How can a nanobody cover a surface that mixes exposed hydrophobic side chains, charges and bare loop backbone? The site on this N-acetyltransferase from Micrococcaceae offers all three across its strands, loops and a helix. The effects described here, like the structures, come from computed models and their interface scores, with no experiment behind them.

Target: MSEDASTNVSMARRDDRKHYEGLVGVEPAVTITYLERPESVDFLHTETVEKFQGQGLATKLALFALADAVNRGKRIIPHCAFVADIVSSREEYEGKVDWPGTGA

Starting nanobody: QVKLQQSGGGLVQPGGSLRLSCAASESISNIHLKGWYRQAPGNQRELVATIARNGRTDYADSVKGRFTISRDNAKNTVYLQMNNLEPGDTAVYYCNLFARVSPPGTGQYWGQGTQVTVSS

Predicted starting complex, target first:
């Protein structure tokens, strides 16, 4: 564990901007764009700032965002591949995911 | 695969208006979610607006009341009407479609980007 800037990561939901965000210090590093519905959250797009790539920040933010959505009683609709891969590989999301396009 | 061609950007003064267009190579009437994102220099791409298959719209707070997303299924085109533009709206705008989602990530399509510049 380093005491460097990489340990100063904060994560939050910004509904005014329709994304979850991860900051290193005060610098934006990663976002996951979403839409909130009464019963679900659509996860649309994940993006990591180039200089912060390769540090696991997108995974940390995705786990934070998924936990937040589940704790608020929401079903997960993963449009973006990154979030989809995470939820498909973890048992704790089984039964909580609605795959986009299968609701026909 | 769906191909997207964007048009309608440009330079405008604050308070001005632009309409962005995104023409799809095939029918968009059954596409579940259509949207616009934008990216300013040095920033990450952020959501601007979405329109669902059933017509429901959603907007980022910063554009509510100023921007309107719409579609014309007969022309396979999604629009973003931008009114009362501010310098903070300066960005490259991208249209995005989620047509089909199994397997995940295979139904997402992006336009090439359209520059919008708002300067006094």
């Amino acid at each position: 564990m380093s005491e460097d800037a990489s340990t100063n990561v904060s994560m939050a939901r910004r509904d005014d901007r329709k994304h979850y965000e991860g900051l290193v210090g005060v610098e934006p590093a990663v976002t996951i764009t979403y839409l909130e519905r009464p019963e679900s959250v659509d996860f649309l797009h994940t993006e990591t700032v180039e200089k912060f790539q390769g540090q696991g920040l997108a995974t940390k933010l995705a786990l934070f965002a998924l936990a937040d959505a589940v704790n608020r009683g929401k079903r997960i609709i993963p449009h973006c591949a990154f979030v989809a891969d995470i939820v498909s590989s973890r048992e704790e999301y089984e039964g909580k995911v609605d795959w986009p396009g299968t609701g026909a | 695969q769906v191909k997207l061609q964007q048009s309608g950007g440009g330079l405008v003064q604050p308070g001005g208006s632009l309409r962005l267009s995104c023409a799809a190579s095939e029918s968009i009437s059954n596409i579940h979610l259509k949207g616009w994102y934008r990216q300013a220099p040095g920033n990450q791409r952020e959501l601007v607006a979405t329109i669902a298959r059933n017509g429901r719209t959603d907007y980022a707070d910063s554009v509510k009341g100023r921007f309107t997303i719409s579609r014309d299924n007969a022309k396979n085109t999604v629009y973003l009407q931008m009114n009362n533009l501010e310098p903070g709206d300066t960005a490259v705008y991208y249209c995005n479609l989620f047509a089909r989602v199994s397997p995940p990530g295979t139904g997402q399509y992006w336009g090439q980007g359209t520059q919008v510049t708002v300067s006094s």

Numbering is sequential along each chain, not by an antibody scheme. The binder's framework initially lies across the target's strands, CDR2 faces target L35 and R37, and CDR1 and CDR3 reach toward target H79 and W99 to G101. Every replacement is in the binder, and each mutant is compared with the reference, the best design so far.

## Mutant 1

What follows from K34->R in CDR1 with F98->N, S102->G and T106->V in CDR3?

Prediction: A large gain, making this the reference. Where F98 rested against target L44 and H79, N98 hydrogen-bonds to their backbone. V106 meets target H79, C80 and A81, which T106 did not hold. Positions 34 and 102 make no lasting contact. The amide and the nonpolar valine both plausibly help, but neither is tested alone here.

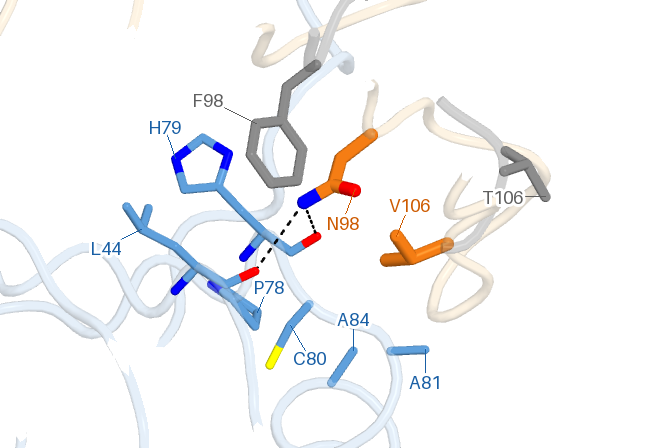
F98->N and T106->V near target L44 and H79 to A81, with old side chains gray, new ones orange and target residues blue. The close-ups each come from a single predicted structure, whose polar contacts are dashed; the description keeps to bonds found in a majority of the models.

## Mutant 2

How do R53->L, R56->L and Y59->R in CDR2 fare with V106->S?

Prediction: The mutant is far inferior by the score. Small, polar S106 gives up valine's contact with target H79 to A81, L56 only grazes target R37, and binder N98 loses its backbone bonds. Positions 53 and 59 lose only marginal contacts. The cause may be shared.

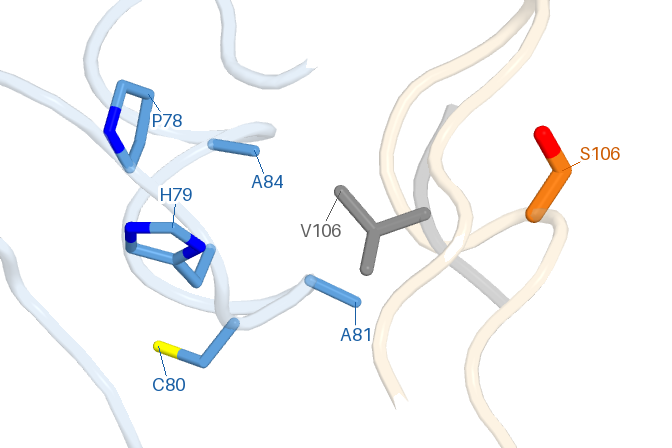
V106->S beside target P78 to A81 and A84.

## Mutant 3

What about L33->R in CDR1, T50->G and R53->Y in CDR2, and V106->I?

Prediction: A large loss, with no reliable binding arrangement modelled. In the reference, binder L33 lies against target L44 and H79, and binder T50 against target L35. Adding charge at the first and removing the side chain at the second could disrupt this largely nonpolar contact.

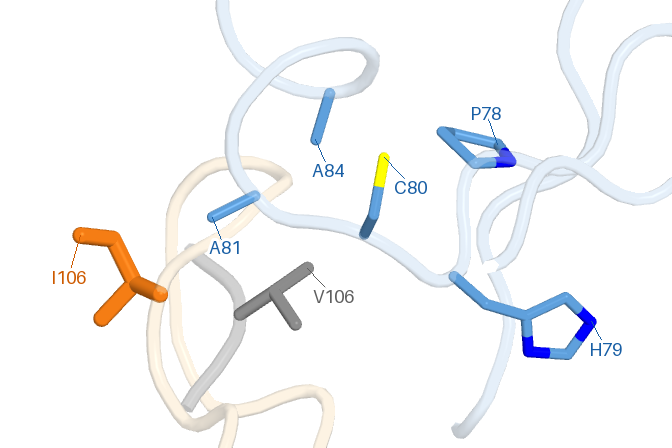
V106->I, overlaid on the reference pose, near target H79 to A81.

## Mutant 4

What does Q108->V do in CDR3?

Prediction: It is superior by the score and becomes the reference. Q108 lay against target C80 and A81 and bonded to the A81 backbone, whereas V108 just brushes A81. Elsewhere, binder R100 gains a bond to the target P100 backbone and binder P104 reaches target A84, although binder N98 loses its bond to target L44. The benefit may come from the loop resettling.

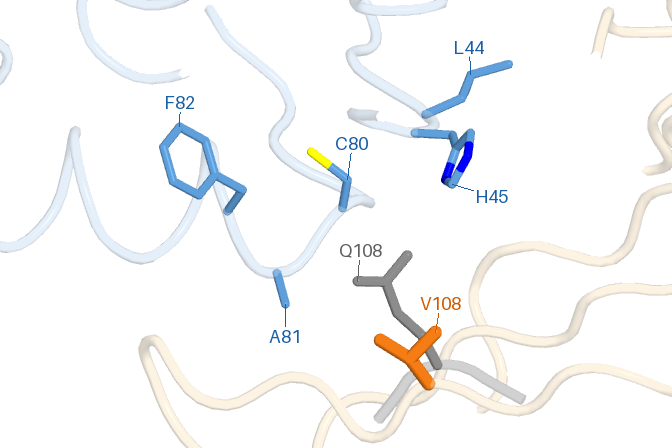
Q108->V beside target C80, A81 and F82.

## Mutant 5

How does the binder respond to R56->Y, D58->S, Y59->P and V106->P?

Prediction: The set is predicted to be severely damaging, and its placement is uncertain. Serine cannot reproduce the salt bridge from binder D58 to target R37, and the prolines may distort the backbone of CDR2 and CDR3.

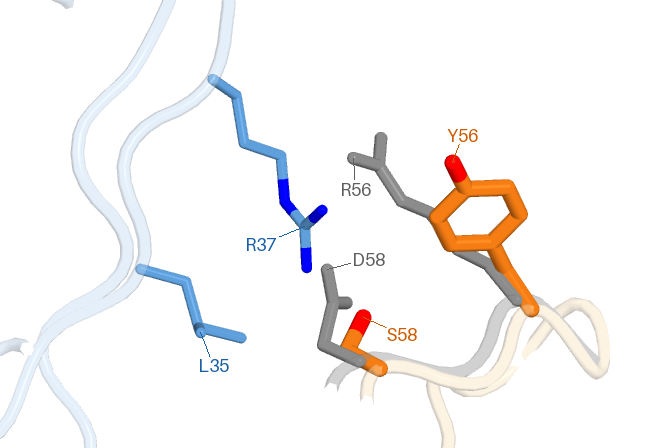
R56->Y and D58->S, overlaid on the reference pose, near target L35 and R37.

## Mutant 6

What happens with R56->Q and D58->K in CDR2, plus R100->F and V106->I in CDR3?

Prediction: A large loss, without a dependable model of the complex. K58 would put a positive charge where aspartate paired with target R37. F100 would also replace an arginine lying along target P100 to T102. Either could contribute.

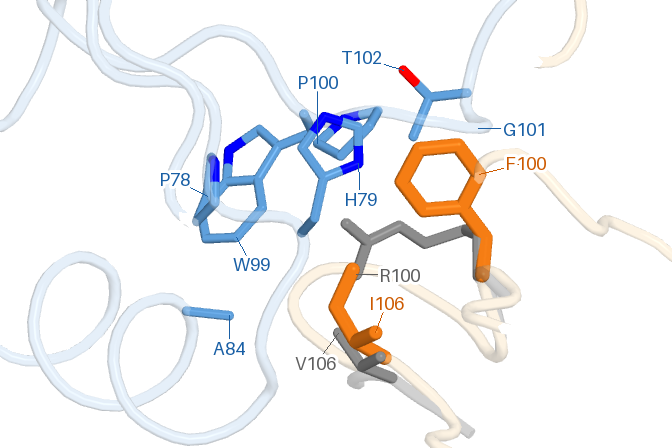
R100->F and V106->I, overlaid on the reference pose, near target H79 and W99 to T102.

## Mutant 7

Does N54->G in CDR2 matter?

Prediction: It is inferior by the score. Neither residue keeps contact with the target, so the interface offers no explanation. Glycine may loosen the loop.

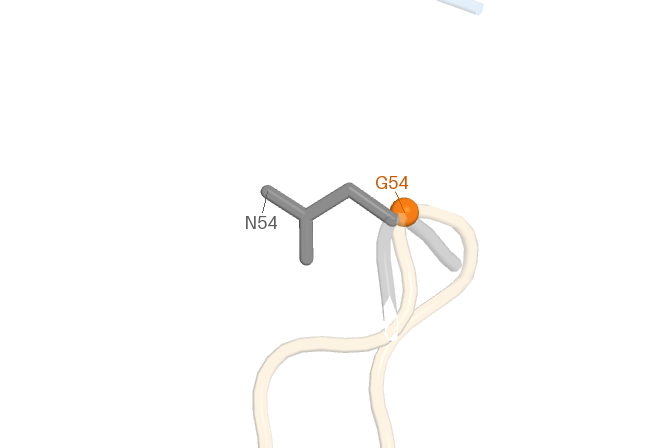
N54->G, with no target residue near enough to draw.

## Mutant 8

What results from H32->Y in CDR1, R56->G, and P104->G and V106->F in CDR3?

Prediction: The combination is predicted to be highly damaging. Y32 keeps histidine's neighbours but lacks its hydrogen bond to target H79. The glycines abandon target R37 (from 56) and A84, S88 and W99 (from 104). Bulky F106 shifts from target A81 to W99 and P100, while binder L33 and N98 lose their hold on H79, suggesting a displaced interface.

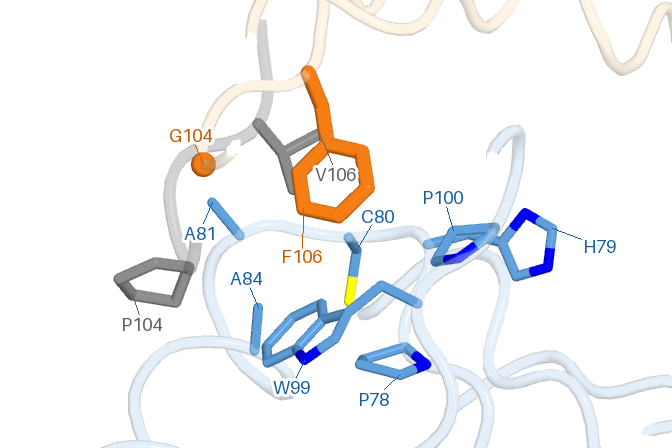
V106->F and P104->G near target H79, A81, A84, W99 and P100.

## Mutant 9

Where do L33->R, R53->L, N98->D and V106->N lead?

Prediction: To a large loss, with no trustworthy docked structure. Charged or polar groups replace the nonpolar binder residues facing target L44, H79 and A81. D98 also lacks the amide hydrogens that asparagine can donate to the target H79 backbone. These possible costs cannot be separated.

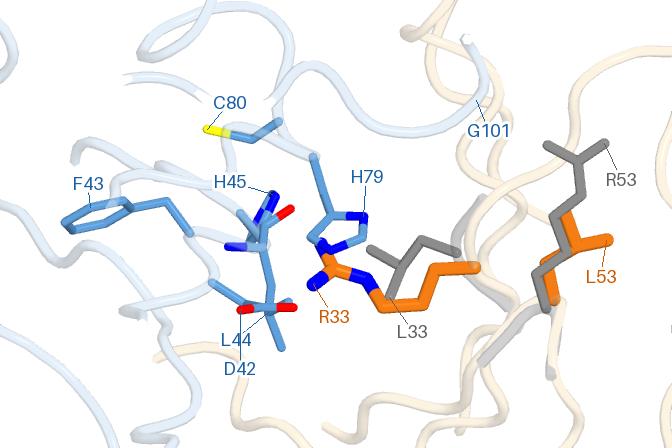
R53->L and L33->R, overlaid on the reference pose, near target L44, H79 and G101.

## Mutant 10

How do R56->L, D58->Y and Y59->W fare alongside P103->T in CDR3?

Prediction: They are far inferior by the score, and the model cannot place the binder with confidence. Binder P103 had no stable contact to lose. A likelier cost is surrounding target R37 with bulky uncharged groups while removing its acidic partner.

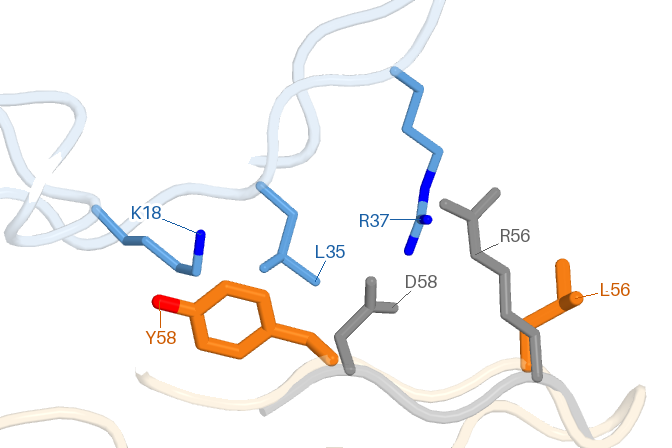
D58->Y and R56->L, overlaid on the reference pose, near target K18, L35 and R37.

## Mutant 11

What is the effect of reversing a CDR2 charge with R53->D?

Prediction: The replacement is predicted to be advantageous, and the reference now carries it. R53 only skimmed target G101, and D53 has no persistent partner. Contacts do not explain the gain, though a less positive CDR2 might suit the region around target R37.

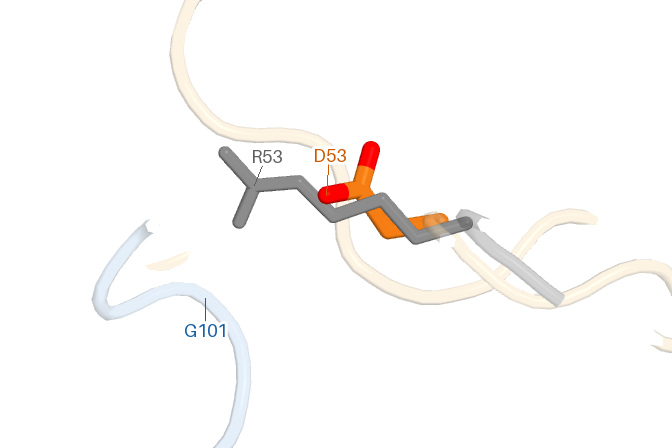
R53->D near target G101.

## Mutant 12

What does H32->L do in CDR1?

Prediction: It brings a large predicted loss. Histidine hydrogen-bonds to target H79 and fits against H79, P100 and G101. Leucine retains only P100. The position appears to need a flat ring with hydrogen-bonding ability, more than nonpolar bulk.

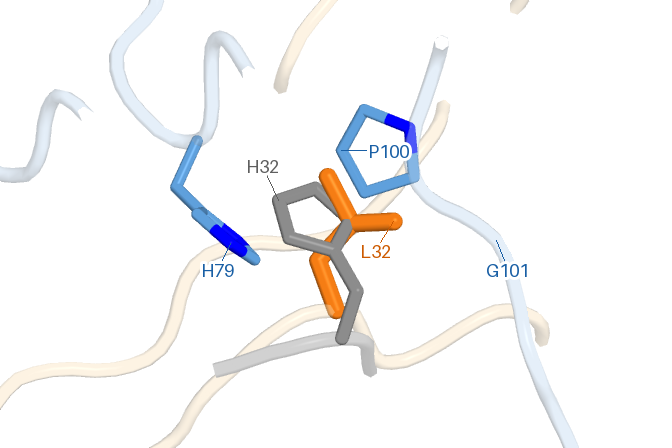
H32->L among target H79, P100 and G101.

## Mutant 13

How does D58->N, from acid to amide, fare?

Prediction: It is far inferior by the score. N58 still rests on target L35, but the salt bridge to target R37 disappears. With shape nearly unchanged, the negative charge is probably what matters.

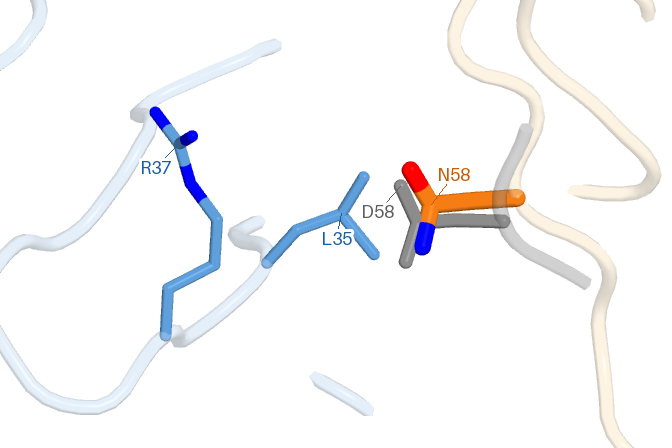
D58->N beside target L35 and R37.

## Mutant 14

What follows from D58->E with P103->E, P104->A and V106->I?

Prediction: A large loss. E58 preserves the salt bridge, and I106 extends from target A81 to C80 and A84. However, E103 largely withdraws from target W99, which P103 now touches in the reference, and A104 keeps W99 but loses target A84 and S88. Removing the rigid proline pair may be the main cost.

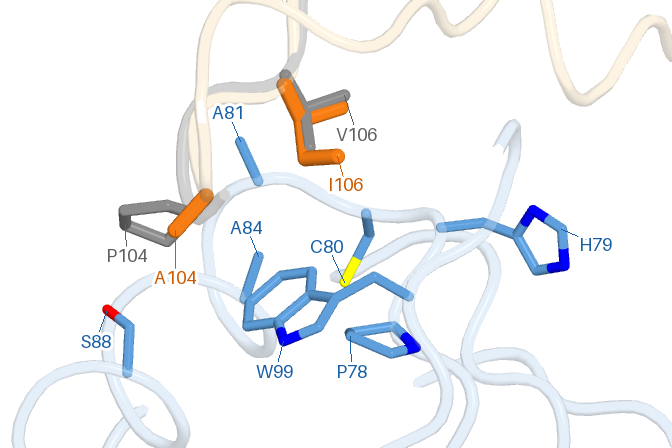
V106->I and P104->A near target A81, A84, S88 and W99.

## Mutant 15

What about N30->R and L33->V in CDR1, with N98->Y and P103->L?

Prediction: These are predicted to be strongly damaging. V33 still meets target L44 and H79. Y98 lies against both, but its backbone bond goes to L44 instead of H79. L103 leaves target W99, and R30 drops a faint contact with target G101. No single replacement can be blamed.

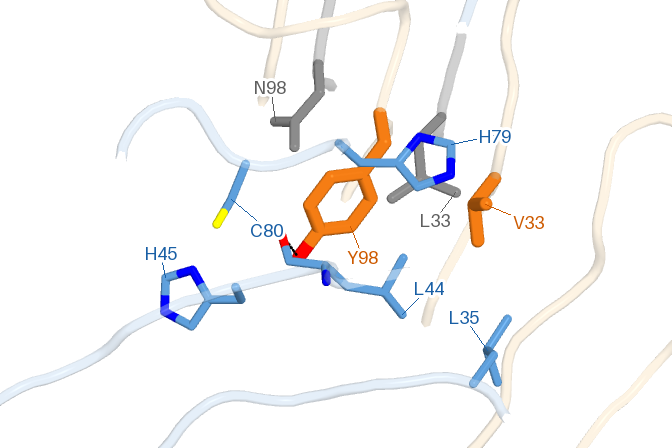
N98->Y and L33->V near target L35, L44 and H79.

## Mutant 16

How does R100->N affect the interface?

Prediction: The mutant is far inferior by the score. Arginine stretches along target G101 and T102, while the shorter asparagine scarcely reaches G101. Binder L33, N98 and P104 also lose contacts with target L44, H79 and A84 respectively, so arginine may help seat the surrounding loops.

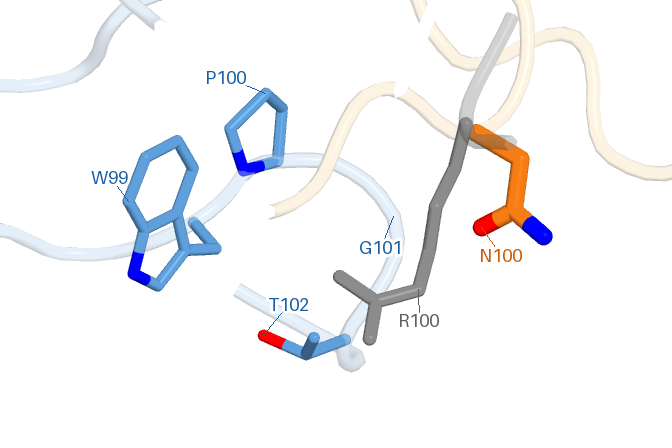
R100->N beside target W99 to T102.

## Mutant 17

What comes of exchanging basic residues with R56->K?

Prediction: A large loss. Both side chains lie against target R37 despite the like charge, so the contacts leave this unexplained. One possibility is that the flat guanidinium groups of two arginines stack, which lysine cannot imitate.

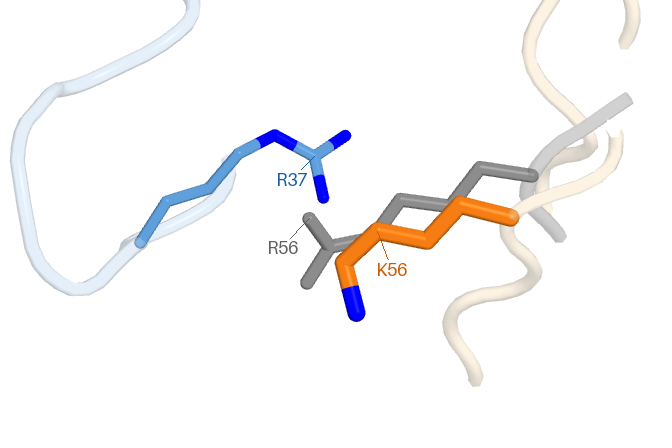
R56->K beside target R37.

## Mutant 18

What does V106->K do in CDR3?

Prediction: It is inferior by the score. Lysine loses valine's contact with target A81, and binder H32 and N98 lose their hydrogen bonds to target H79. New contacts from framework Q44 to target V30, T31 and E47 do not compensate. A long, charged side chain seems ill suited to this nonpolar spot.

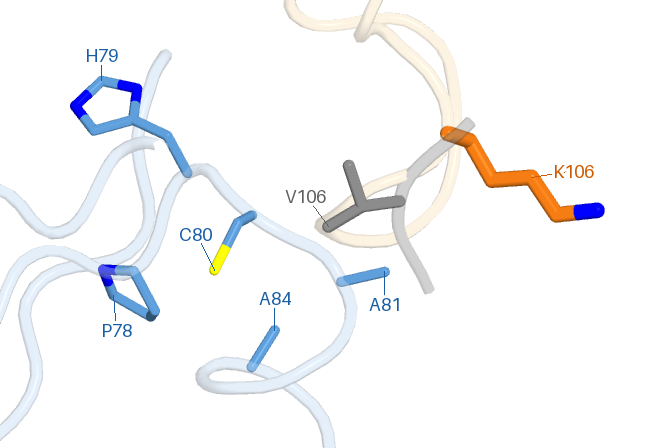
V106->K near target H79, A81 and A84.

## What the predictions favor

The best design is mutant 11, carrying K34->R, R53->D, F98->N, S102->G, T106->V and Q108->V. It is far superior to the start by the score, and its interface is modelled with confidence.

Final nanobody: QVKLQQSGGGLVQPGGSLRLSCAASESISNIHLRGWYRQAPGNQRELVATIADNGRTDYADSVKGRFTISRDNAKNTVYLQMNNLEPGDTAVYYCNLNARVGPPGVGVYWGQGTQVTVSS

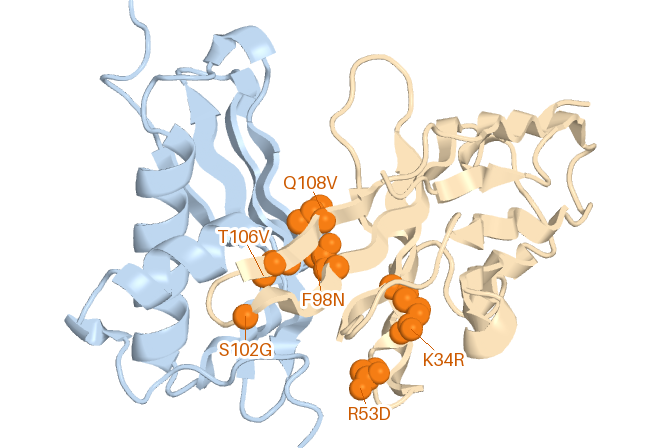
The final complex, with the target pale blue, the binder pale orange and side chains that differ from the start as orange spheres.

Around target H79, the predictions favor binder histidine at 32, an amide at 98 for the backbone, and leucine at 33, which also covers target L44. Target R37 calls for an acid at binder 58 and arginine at 56. Target G101 and T102 suit the reach of binder R100, and target A81 a compact nonpolar residue at 106. The binder prolines at 103 and 104 cover target W99, with P104 also meeting A84 and S88. Framework Y37, L47 and W110 lie on the target's strands and D61 pairs with target K18, though none of these is varied.

Single replacements support D53 and V108, which make little direct contact, and argue against leucine at 32, glycine at 54, lysine at 56 or 106, a neutral amide at 58 and a shorter side chain such as asparagine at 100. The case for keeping L33, N98 and the prolines is less certain, since it rests on mutants with several replacements.